The target is a hybrid cluster protein-associated redox disulfide domain-containing protein from Thermosyntropha, possibly just one domain of it. The binder is a nanobody of 122 residues.

Target sequence: MLNKEMLVVDVVEKFPCTEEVFKKYEEKAGNCIMCSHLFNTLEAVSRDYGLDLEQFMQDLEQSIKKGERVIF

Starting nanobody: EVQLQASGGGFVQPGGSLRLSCAASGATFNALAVGWFRQAPGKEREFVSAIIFGEGDTHYYADSVKGRFTISRDNSKNTVYLQMNSLRAEDTATYYCAWIFRDGSGRLIFYWGQGTQVTVSS

Predicted starting complex, target first:
Amino acid sequence: MLNKEMLVVDVVEKFPCTEEVFKKYEEKAGNCIMCSHLFNTLEAVSRDYGLDLEQFMQDLEQSIKKGERVIF
Amino acid sequence: EVQLQASGGGFVQPGGSLRLSCAASGATFNALAVGWFRQAPGKEREFVSAIIFGEGDTHYYADSVKGRFTISRDNSKNTVYLQMNSLRAEDTATYYCAWIFRDGSGRLIFYWGQGTQVTVSS
């Protein structure tokens, strides 16, 4: 569904529910990811903030699944 | 609410230049960024270039346009420009600008322009 080469902006635009995941990681990192890395890949975000890429991707995908249930 | 006026598209020969404009009016406080995207027939929309506003602006370019396109802004006109030089047939697409805000709750809000056609053909 998601891949690590997608840009943050494209993920948030296509799946607005993912914003809450980015905000959670921003709180942990003490920096605004959606402010500074909006046009960077998910992989670059994980590298620059020292995130576990697989867990980061799983959290994003879970938020998308929850959003899809609301659509119905 | 934000209103966008996009312009500057048209027909041009390969090697030519065009400048796209995207002007915003209305409530624009806390504007975060402007992005340019394009969509060719039968393809998905793709990122072209963006500017993140700050004390020093940060500029982004897709690999396919680096060195040929330049994004800039004029704060007095609340307008962002995309200068497109050395145009190629593969640059043919409908170009969309998006003004991107963060509202009081911290959510991203996208305001999209209507699209402007760029056609590069001999």
């Amino acid at each position: 569904m998601l891949n690590k080469e997608m840009l943050v902006v494209d993920v948030v635009e296509k799946f607005p529910c993912t914003e809450e995941v980015f905000k959670k990681y921003e709180e942990k990192a003490g920096n605004c990811i959606m402010c500074s890395h909006l046009f960077n890949t998910l992989e670059a975000v994980s590298r620059d903030y020292g995130l576990d890429l697989e867990q980061f991707m799983q959290d994003l995908e879970q938020s998308i699944k929850k959003g899809e249930r609301v659509i119905f | 609410e934000v209103q966008l006026q996009a312009s500057g598209g048209g027909f041009v020969q390969p090697g030519g230049s065009l400048r796209l404009s995207c002007a915003a009016s209305g409530a624009t406080f806390n504007a975060l960024a402007v992005g340019w995207f394009r969509q060719a027939p039968g393809k998905e929309r793709e990122f072209v270039s963006a500017i993140i506003f700050g004390e020093g602006d940060t500029h982004y370019y897709a690999d396919s346009v680096k060195g040929r396109f330049t994004i800039s802004r004029d704060n007095s006109k609340n307008t962002v420009y995309l200068q497109m030089n050395s145009l190629r047939a593969e640059d043919t697409a409908t170009y969309y600008c998006a003004w991107i805000f963060r509202d009081g709750s911290g959510r991203l809000i996208f305001y999209w322009g209507q699209g402007t056609q760029v056609t590069v053909s001999s």

The site spans helices and loops of the target. Its hydrophobic residues include Leu7, Val9, Val12, Met34, Cys35, Leu38 and Phe39, and its charged ones include Glu13, Glu19 and Lys23. Numbering runs sequentially along each chain, not by an antibody scheme. All structures here come from models, and their effects on binding are computed, not measured. Each step mutates the best design so far and is compared with it.

## Step 1: Positions 32 and 50

The binder's Leu32, in CDR1, rests against the target's Cys35, and its Ala50, in CDR2, against the target's Phe39. Are leucine 32 to histidine and alanine 50 to glycine a good idea or a bad idea for binding?

Prediction: A good idea; affinity rises, and both mutations carry forward. His32 keeps the Cys35 contact and hydrogen-bonds to the target's backbone at Met34 and Cys35, which leucine's side chain cannot do. Gly50 only grazes Phe39, and the binder's Arg102 loses a salt bridge to the target's Glu26. The new hydrogen bonds may outweigh these losses, though neither mutation is tested alone.

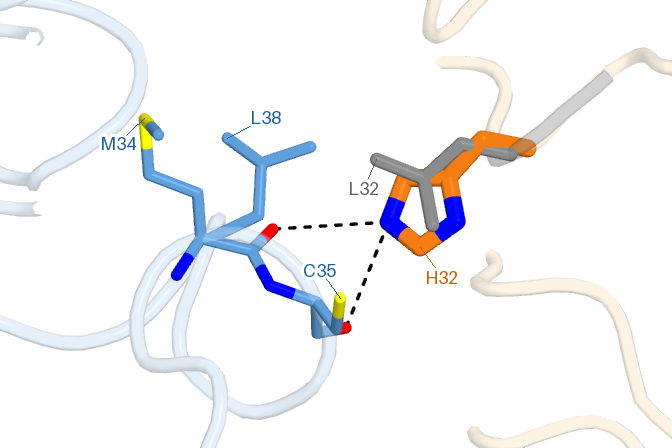
Leucine 32 to histidine beside the target's Met34, Cys35 and Leu38, with the old side chain gray, the new one orange and target residues blue. Only one of the repeated predictions is pictured each time, with dashes for its possible hydrogen bonds; the description keeps to bonds found in a majority of the models.

## Step 2: Positions 33, 107, 108 and 110

The binder's Ala33 touches the target's Phe39. In CDR3, Arg107 meets the target's Glu19, Leu108 its Val12, Met34 and Glu19, and Phe110 its Val9 and Glu13. Which way does affinity shift with alanine 33 to glycine, arginine 107 to tryptophan, leucine 108 to isoleucine and phenylalanine 110 to tyrosine?

Prediction: Steeply downward, so the set is dropped. The model cannot place the binder reliably. Reshaping four contact residues at once may disrupt the fit, but none can be singled out.

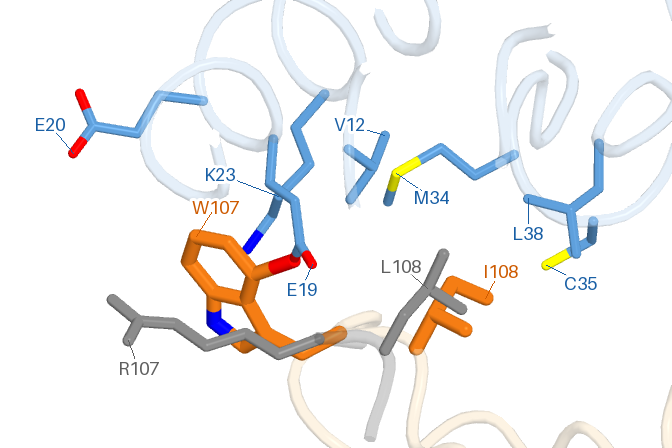
Leucine 108 to isoleucine and arginine 107 to tryptophan near the target's Val12, Glu19, Lys23 and Met34.

## Step 3: Positions 105 and 108

The backbone of the binder's Ser105 hydrogen-bonds to the target's Lys23. Leu108 lies against the target's Val12 and Met34 and makes a backbone hydrogen bond with Glu19. In your opinion, do serine 105 to threonine and leucine 108 to aspartate push affinity up or down?

Prediction: Down, and neither is kept. Thr105 hardly reaches Lys23. Asp108 keeps the backbone bond but gives up the hydrophobic contacts and brings a negative charge close to Glu19. Repulsion and lost packing probably outweigh a new salt bridge from the binder's Arg107 to Glu19.

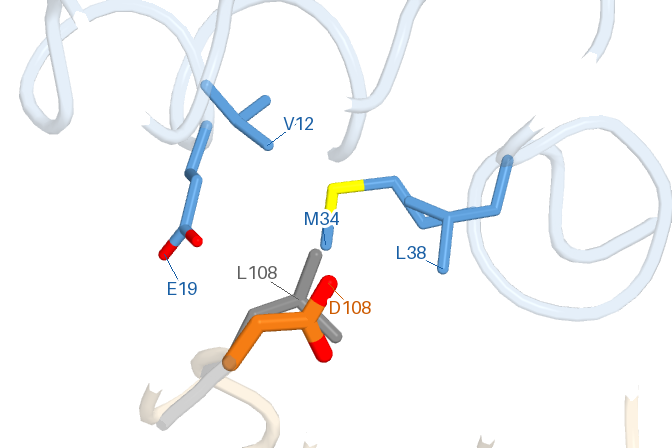
Leucine 108 to aspartate among the target's Val12, Glu19, Met34 and Leu38.

## Step 4: Positions 50 and 106

The binder's Gly50 skims the target's Phe39, and its Gly106 skims the target's Glu19 and Met34. Good idea or bad idea: glycine 50 to leucine with glycine 106 to tyrosine?

Prediction: A bad idea; binding drops sharply, and both glycines stay. No dependable bound arrangement emerges. Glycine fits tight spaces and unusual backbone turns, so either large replacement could crowd the interface or distort a loop.

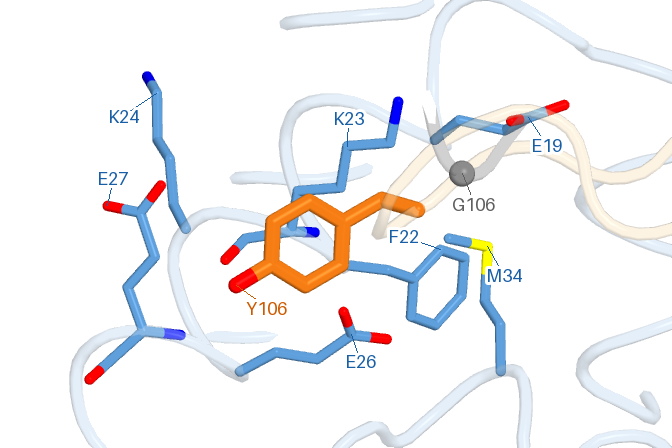
Glycine 106 to tyrosine, laid onto the earlier design's pose, near the target's Glu19, Lys23, Glu26 and Met34.

## Step 5: Positions 34, 50, 107 and 108

The binder's Val34 and Gly50 lightly touch the target's Phe39, while Arg107 and Leu108 meet its Glu19, and Leu108 also its Val12 and Met34. In which direction do valine 34 to threonine, glycine 50 to aspartate, arginine 107 to glutamine and leucine 108 to phenylalanine move affinity?

Prediction: Far downward, and all are discarded. The binder's placement becomes uncertain. A charge beside the nonpolar Phe39 is one plausible cost and extra bulk at 108 is another.

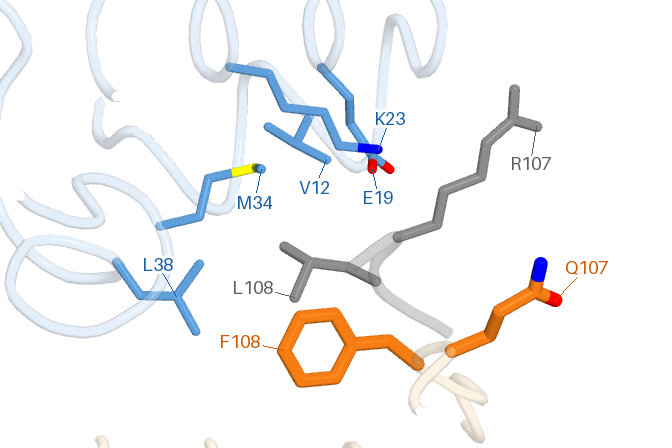
Leucine 108 to phenylalanine and arginine 107 to glutamine, laid onto the earlier design's pose, near the target's Val12, Glu19 and Met34.

## Step 6: Positions 50 and 107

The binder's Gly50 has little contact with the target's Phe39, and Arg107 leans on the target's Glu19. Would you say glycine 50 to alanine and arginine 107 to serine push affinity up or down?

Prediction: Neither direction, it seems, so the best design so far stands. Ala50 regains the Phe39 contact, and Ser107 hydrogen-bonds to the target's Glu19 and Lys23. The added contacts bring no net gain, but both small side chains appear to be tolerated.

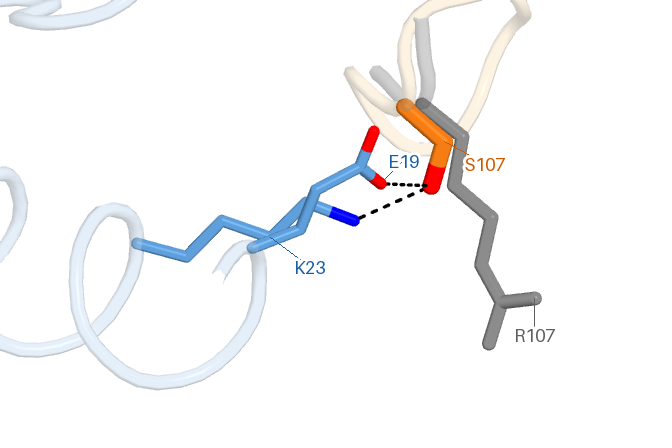
Arginine 107 to serine beside the target's Glu19 and Lys23.

## Step 7: Positions 50 and 107 again

The binder still has Gly50 just reaching the target's Phe39 and Arg107 against the target's Glu19. Is pairing glycine 50 to proline with arginine 107 to glycine a good idea or a bad one?

Prediction: A bad one; binding falls a long way, and the pair is dropped. Pro50 sits against Phe39, but Gly107 scarcely meets the target's Glu19 or Lys23, and the binder's Leu108 trades the target's Val12 for Leu38. Proline may strain the backbone, while glycine may loosen CDR3.

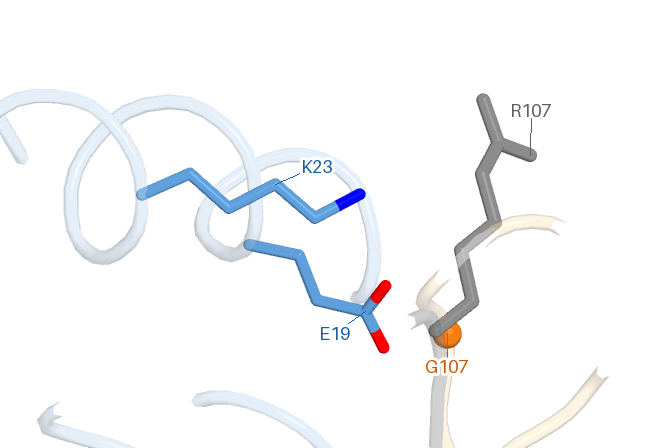
Arginine 107 to glycine near the target's Glu19 and Lys23.

## Step 8: Positions 33 and 105

The binder's Ala33 contacts the target's Phe39, and its Ser105 backbone bonds to the target's Lys23. Which way do alanine 33 to methionine and serine 105 to proline shift affinity?

Prediction: Strongly downward; neither is kept. Met33 meets the target's Leu38 instead of Phe39, and Pro105 loses the Lys23 bond. The binder's His32 also loses its backbone hydrogen bonds and Cys35 contact, suggesting that the longer neighbor displaces CDR1.

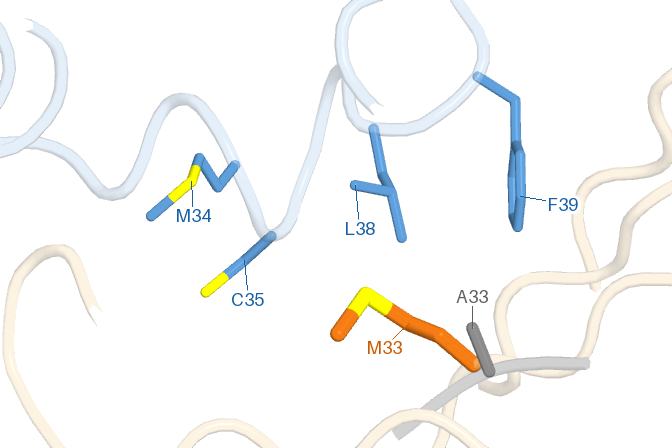
Alanine 33 to methionine near the target's Met34, Cys35, Leu38 and Phe39.

## Step 9: Positions 52 and 102

The binder's Ile52, in CDR2, lies against the target's Phe39, and Arg102, in CDR3, against the target's Cys35. What is your view of isoleucine 52 to leucine with arginine 102 to tryptophan: does affinity go up or down?

Prediction: Up, and both carry forward. Leu52 moves to the target's Ser36, while Trp102 covers the target's Cys32, Met34 and Cys35. The binder's His32 and Tyr60 lose hydrogen bonds to the target's backbone at Cys35 and Ser36, respectively. A broad aromatic ring suits this sulfur-rich patch and may compensate, though Leu52 could contribute too.

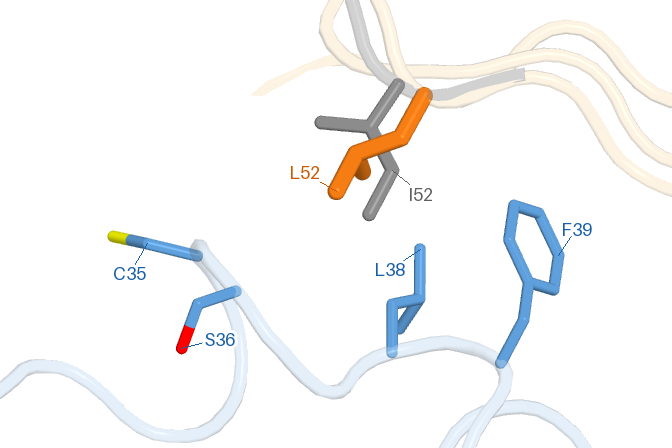
Isoleucine 52 to leucine near the target's Cys35, Ser36, Leu38 and Phe39.

## Step 10: Positions 56, 101, 107 and 109

The binder's Arg107 now touches the target's Glu19 and forms a salt bridge with its Glu20. Gly56, Phe101 and Ile109 have no lasting target contact. Are glycine 56 to proline, phenylalanine 101 to leucine, arginine 107 to serine and isoleucine 109 to leucine a good idea or a bad idea?

Prediction: A good idea; affinity improves, and all four carry forward. Ser107 gives up the salt bridge and hydrogen-bonds to Glu19, while the other three still make no steady contact. The contacts alone do not explain the gain, and subtle changes in loop shape may contribute.

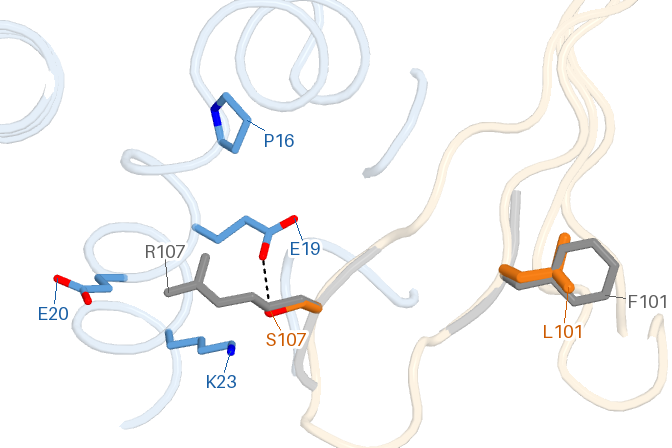
Arginine 107 to serine and phenylalanine 101 to leucine, with the target's Pro16, Glu19, Glu20 and Lys23.

## Step 11: Positions 34 and 50

The binder's Val34 and Gly50 both brush the target's Phe39. Where does affinity head with valine 34 to glycine and glycine 50 to glutamine?

Prediction: Sharply downward, so both are discarded. The model settles on no trustworthy complex. Removing valine may weaken the support beneath CDR1, and glutamine may be too long for the space beside Phe39.

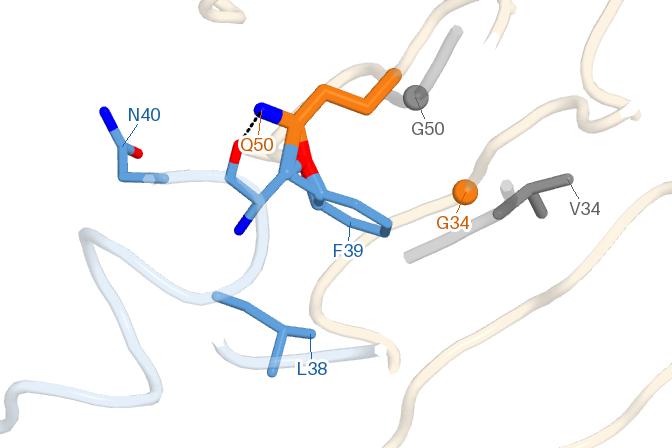
Glycine 50 to glutamine and valine 34 to glycine near the target's Leu38, Phe39 and Asn40.

## Step 12: Positions 51 and 106

The binder's Ile51 hardly touches the target's Phe39, and the Gly106 backbone now hydrogen-bonds to the target's Lys23. Do you think isoleucine 51 to lysine and glycine 106 to serine push affinity up or down?

Prediction: Down; neither is kept. Ser106 retains the backbone bond and adds hydrogen bonding and packing with Lys23, and the binder's Leu52 gains contact with Phe39. Lys51 remains marginal to the interface. These contacts do not account for the decline, which might reflect a charge disturbing the nanobody's own packing.

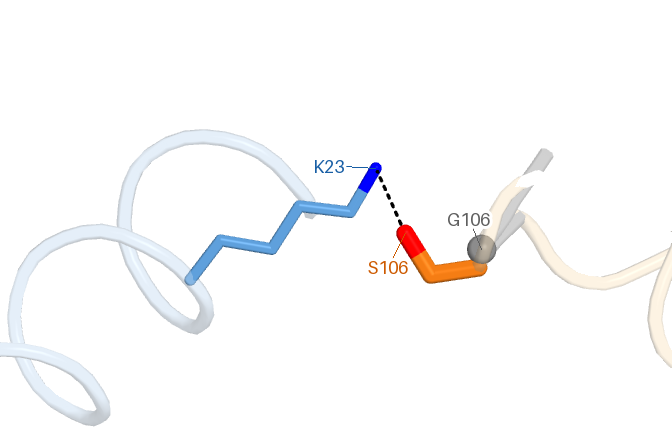
Glycine 106 to serine beside the target's Lys23.

## Step 13: Positions 29 and 56

Neither Phe29 nor Pro56 of the binder touches the target consistently. Good idea or bad idea: phenylalanine 29 to serine with proline 56 to asparagine?

Prediction: Neither, really; binding holds about steady, and the best design so far remains. The replacements also stay clear of the target, which probably explains the tolerance.

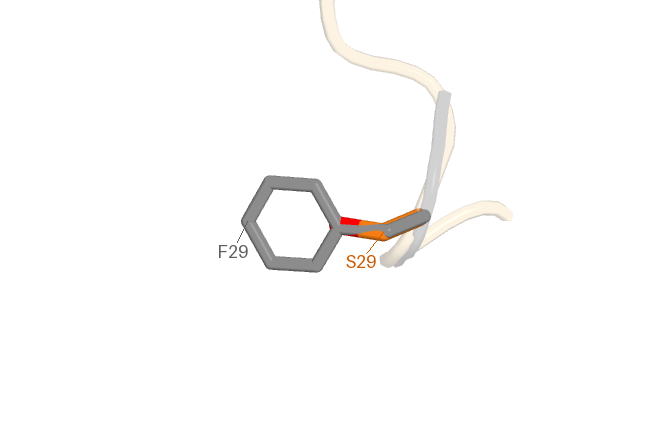
Phenylalanine 29 to serine, with no target residue close enough to be drawn.

## Step 14: Positions 32 and 33

The binder's His32 bonds to the target's Met34 backbone and rests on Cys35, while Ala33 meets the target's Phe39. In which direction do histidine 32 to phenylalanine and alanine 33 to valine shift affinity?

Prediction: Far downward, and the pair is dropped. Phe32 moves to the target's Leu38, Val33 touches Leu38 and Phe39, and the binder's Trp102 picks up contact with the target's Cys32. Phenylalanine's ring cannot replace histidine's hydrogen bond, and the added bulk may push CDR1 out of position.

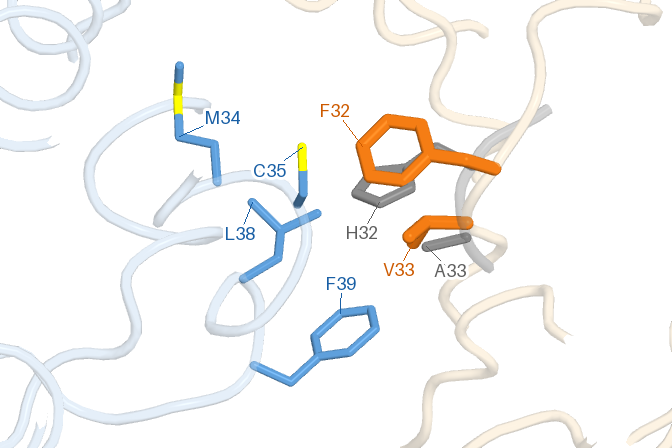
Histidine 32 to phenylalanine and alanine 33 to valine beside the target's Met34, Cys35, Leu38 and Phe39.

## Step 15: Positions 50 and 107 revisited

The binder's Gly50 grazes the target's Phe39, and Ser107 hydrogen-bonds to the target's Glu19. What do you expect from glycine 50 to tyrosine and serine 107 to asparagine: affinity up or down?

Prediction: Down by a wide margin; neither is kept. The modeled binder finds no reliable position. Asparagine can still form hydrogen bonds, so crowding by tyrosine seems the likelier cause, although the two are not separated.

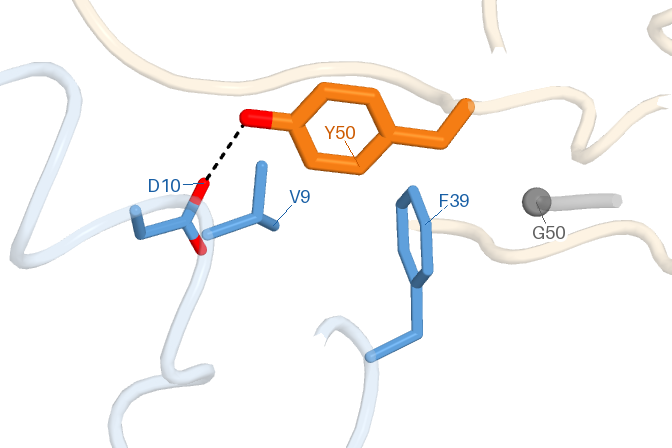
Glycine 50 to tyrosine near the target's Val9, Asp10 and Phe39.

## Step 16: Positions 32, 50, 106 and 107

The binder's His32, Gly106 and Ser107 hydrogen-bond to the target's Met34, Lys23 and Glu19, respectively, and Gly50 skims its Phe39. Are histidine 32 to tyrosine, glycine 50 to valine, glycine 106 to threonine and serine 107 to tryptophan a good idea or a bad idea?

Prediction: A bad idea; binding drops steeply, and the set is discarded. No convincing complex forms in the model. Every replacement is larger, so crowding is plausible at several places.

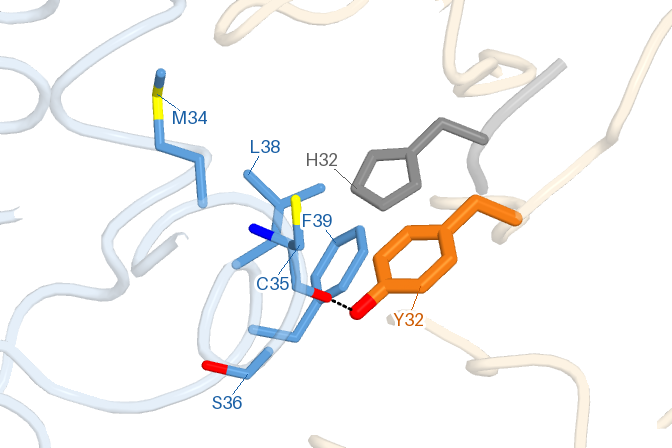
Histidine 32 to tyrosine near the target's Met34, Cys35, Leu38 and Phe39.

## Step 17: Positions 32 and 50 revisited

The binder's His32 engages the target's Met34 backbone and Cys35, and Gly50 lies just within reach of the target's Phe39. Which way does affinity move with histidine 32 to tryptophan and glycine 50 to alanine?

Prediction: Strongly downward; neither carries forward. Trp32 touches the target's Cys35 and Leu38 but lacks the backbone bond, and Ala50 meets Phe39. The binder's Ser107 gains a bond to the target's Lys23 as Gly106 loses one, and Leu52 leaves the target's Ser36. Since alanine appears tolerated in step 6, the oversized ring at 32 is the stronger suspect.

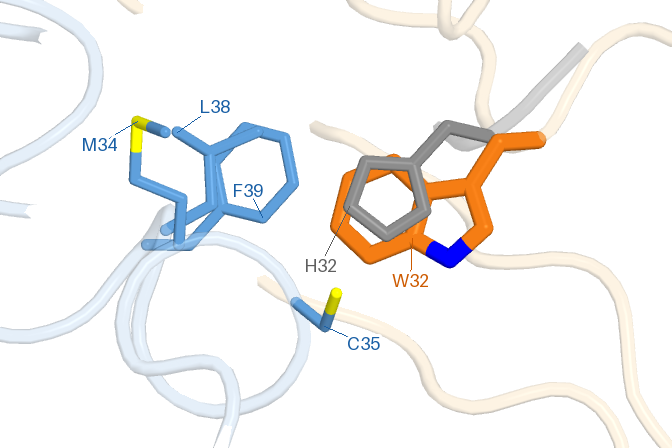
Histidine 32 to tryptophan beside the target's Met34, Cys35, Leu38 and Phe39.

## Step 18: Positions 51, 105, 107 and 110

The binder's Phe110 lies across the target's Val9, Val12 and Glu13, and Ser107 bonds to its Glu19. Ile51 and Ser105 only brush its Phe39 and Lys23, respectively. Would you expect isoleucine 51 to phenylalanine, serine 105 to glutamine, serine 107 to alanine and phenylalanine 110 to lysine to raise or lower affinity?

Prediction: To lower it greatly, so all are dropped. Lys110 keeps the Glu13 contact and forms a salt bridge with Glu19, but leaves both valines. Ala107 cannot make serine's hydrogen bond, and Phe51 and Gln105 remain peripheral. The binder's Leu52 gains contact with Phe39, but Arg45 loses its salt bridge to Glu13 and Gly106 its bond to Lys23. One new charge pair apparently cannot repay these losses.

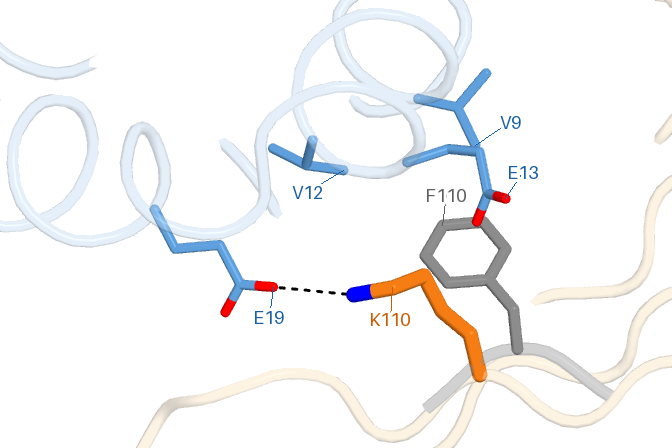
Phenylalanine 110 to lysine among the target's Val9, Val12, Glu13 and Glu19.

## Step 19: Positions 50 and 100

The binder's Gly50 makes slight contact with the target's Phe39, and Ile100 presses against the target's Leu38. Is combining glycine 50 to asparagine with isoleucine 100 to valine a good idea or a bad one?

Prediction: A bad one; binding falls sharply, and neither is kept. The binder's placement is again uncertain. Asparagine may crowd Phe39 with a polar group, while the shorter valine may leave a gap at Leu38.

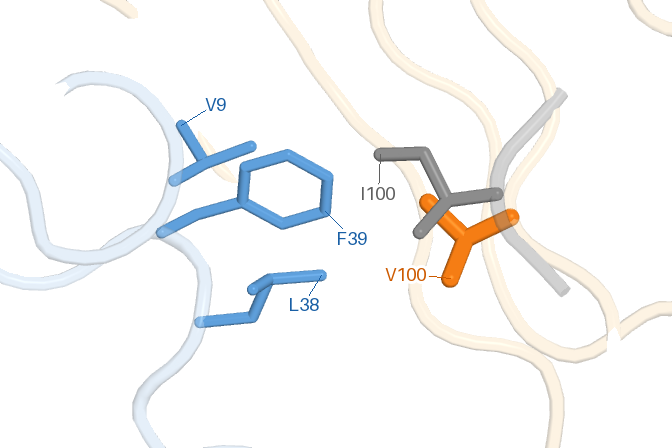
Isoleucine 100 to valine, laid onto the earlier design's pose, near the target's Val9, Leu38 and Phe39.

## What the target wants

The best design overall comes from step 10 and combines the mutations of steps 1, 9 and 10. It is predicted to bind far better than the starting nanobody, and its interface is modeled with confidence.

Final nanobody: EVQLQASGGGFVQPGGSLRLSCAASGATFNAHAVGWFRQAPGKEREFVSGILFGEPDTHYYADSVKGRFTISRDNSKNTVYLQMNSLRAEDTATYYCAWILWDGSGSLLFYWGQGTQVTVSS

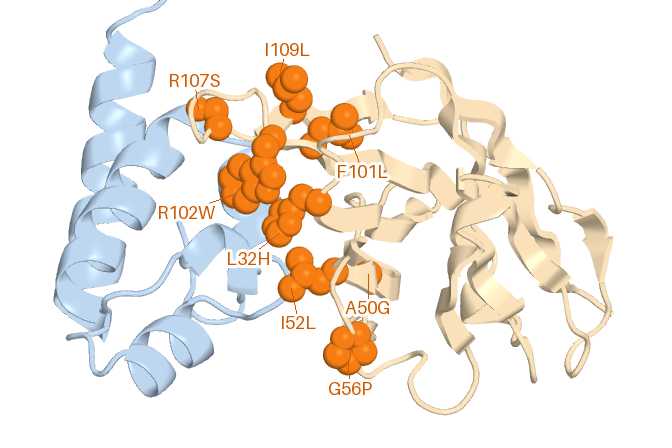
The whole final complex, with the target pale blue, the binder pale orange and side chains that differ from the start shown as orange spheres.

Around the target's Met34 and Cys35, the predictions favor a compact hydrogen-bonding ring at binder position 32, histidine, together with a broad aromatic at 102, tryptophan. Around the target's Phe39, they favor small residues: alanine at 33 and glycine or alanine at 50. The binder's framework residues Phe47 and Tyr60 also enclose Phe39, while Leu52 meets the target's Ser36 and Ile100 its Leu38.

Along the helices, the favored design keeps hydrophobic Leu108 against the target's Met34 and Phe110 across its Val9, Val12 and Glu13. The framework adds Phe37 at the target's Val9, with Trp112 and an Arg45 salt bridge at its Glu13, though no step mutates these. The binder's small Gly106 and Ser107 supply hydrogen bonds to the target's Lys23 and Glu19, whereas positions 29 and 56 appear tolerant.

The predictions argue against anything larger than alanine at 33 or 50, larger aromatic rings at 32, and charges in place of the hydrophobic side chains at 108 and 110. Because every step combines mutations, these preferences are inferences, best supported where a pattern recurs, as at positions 32 and 50.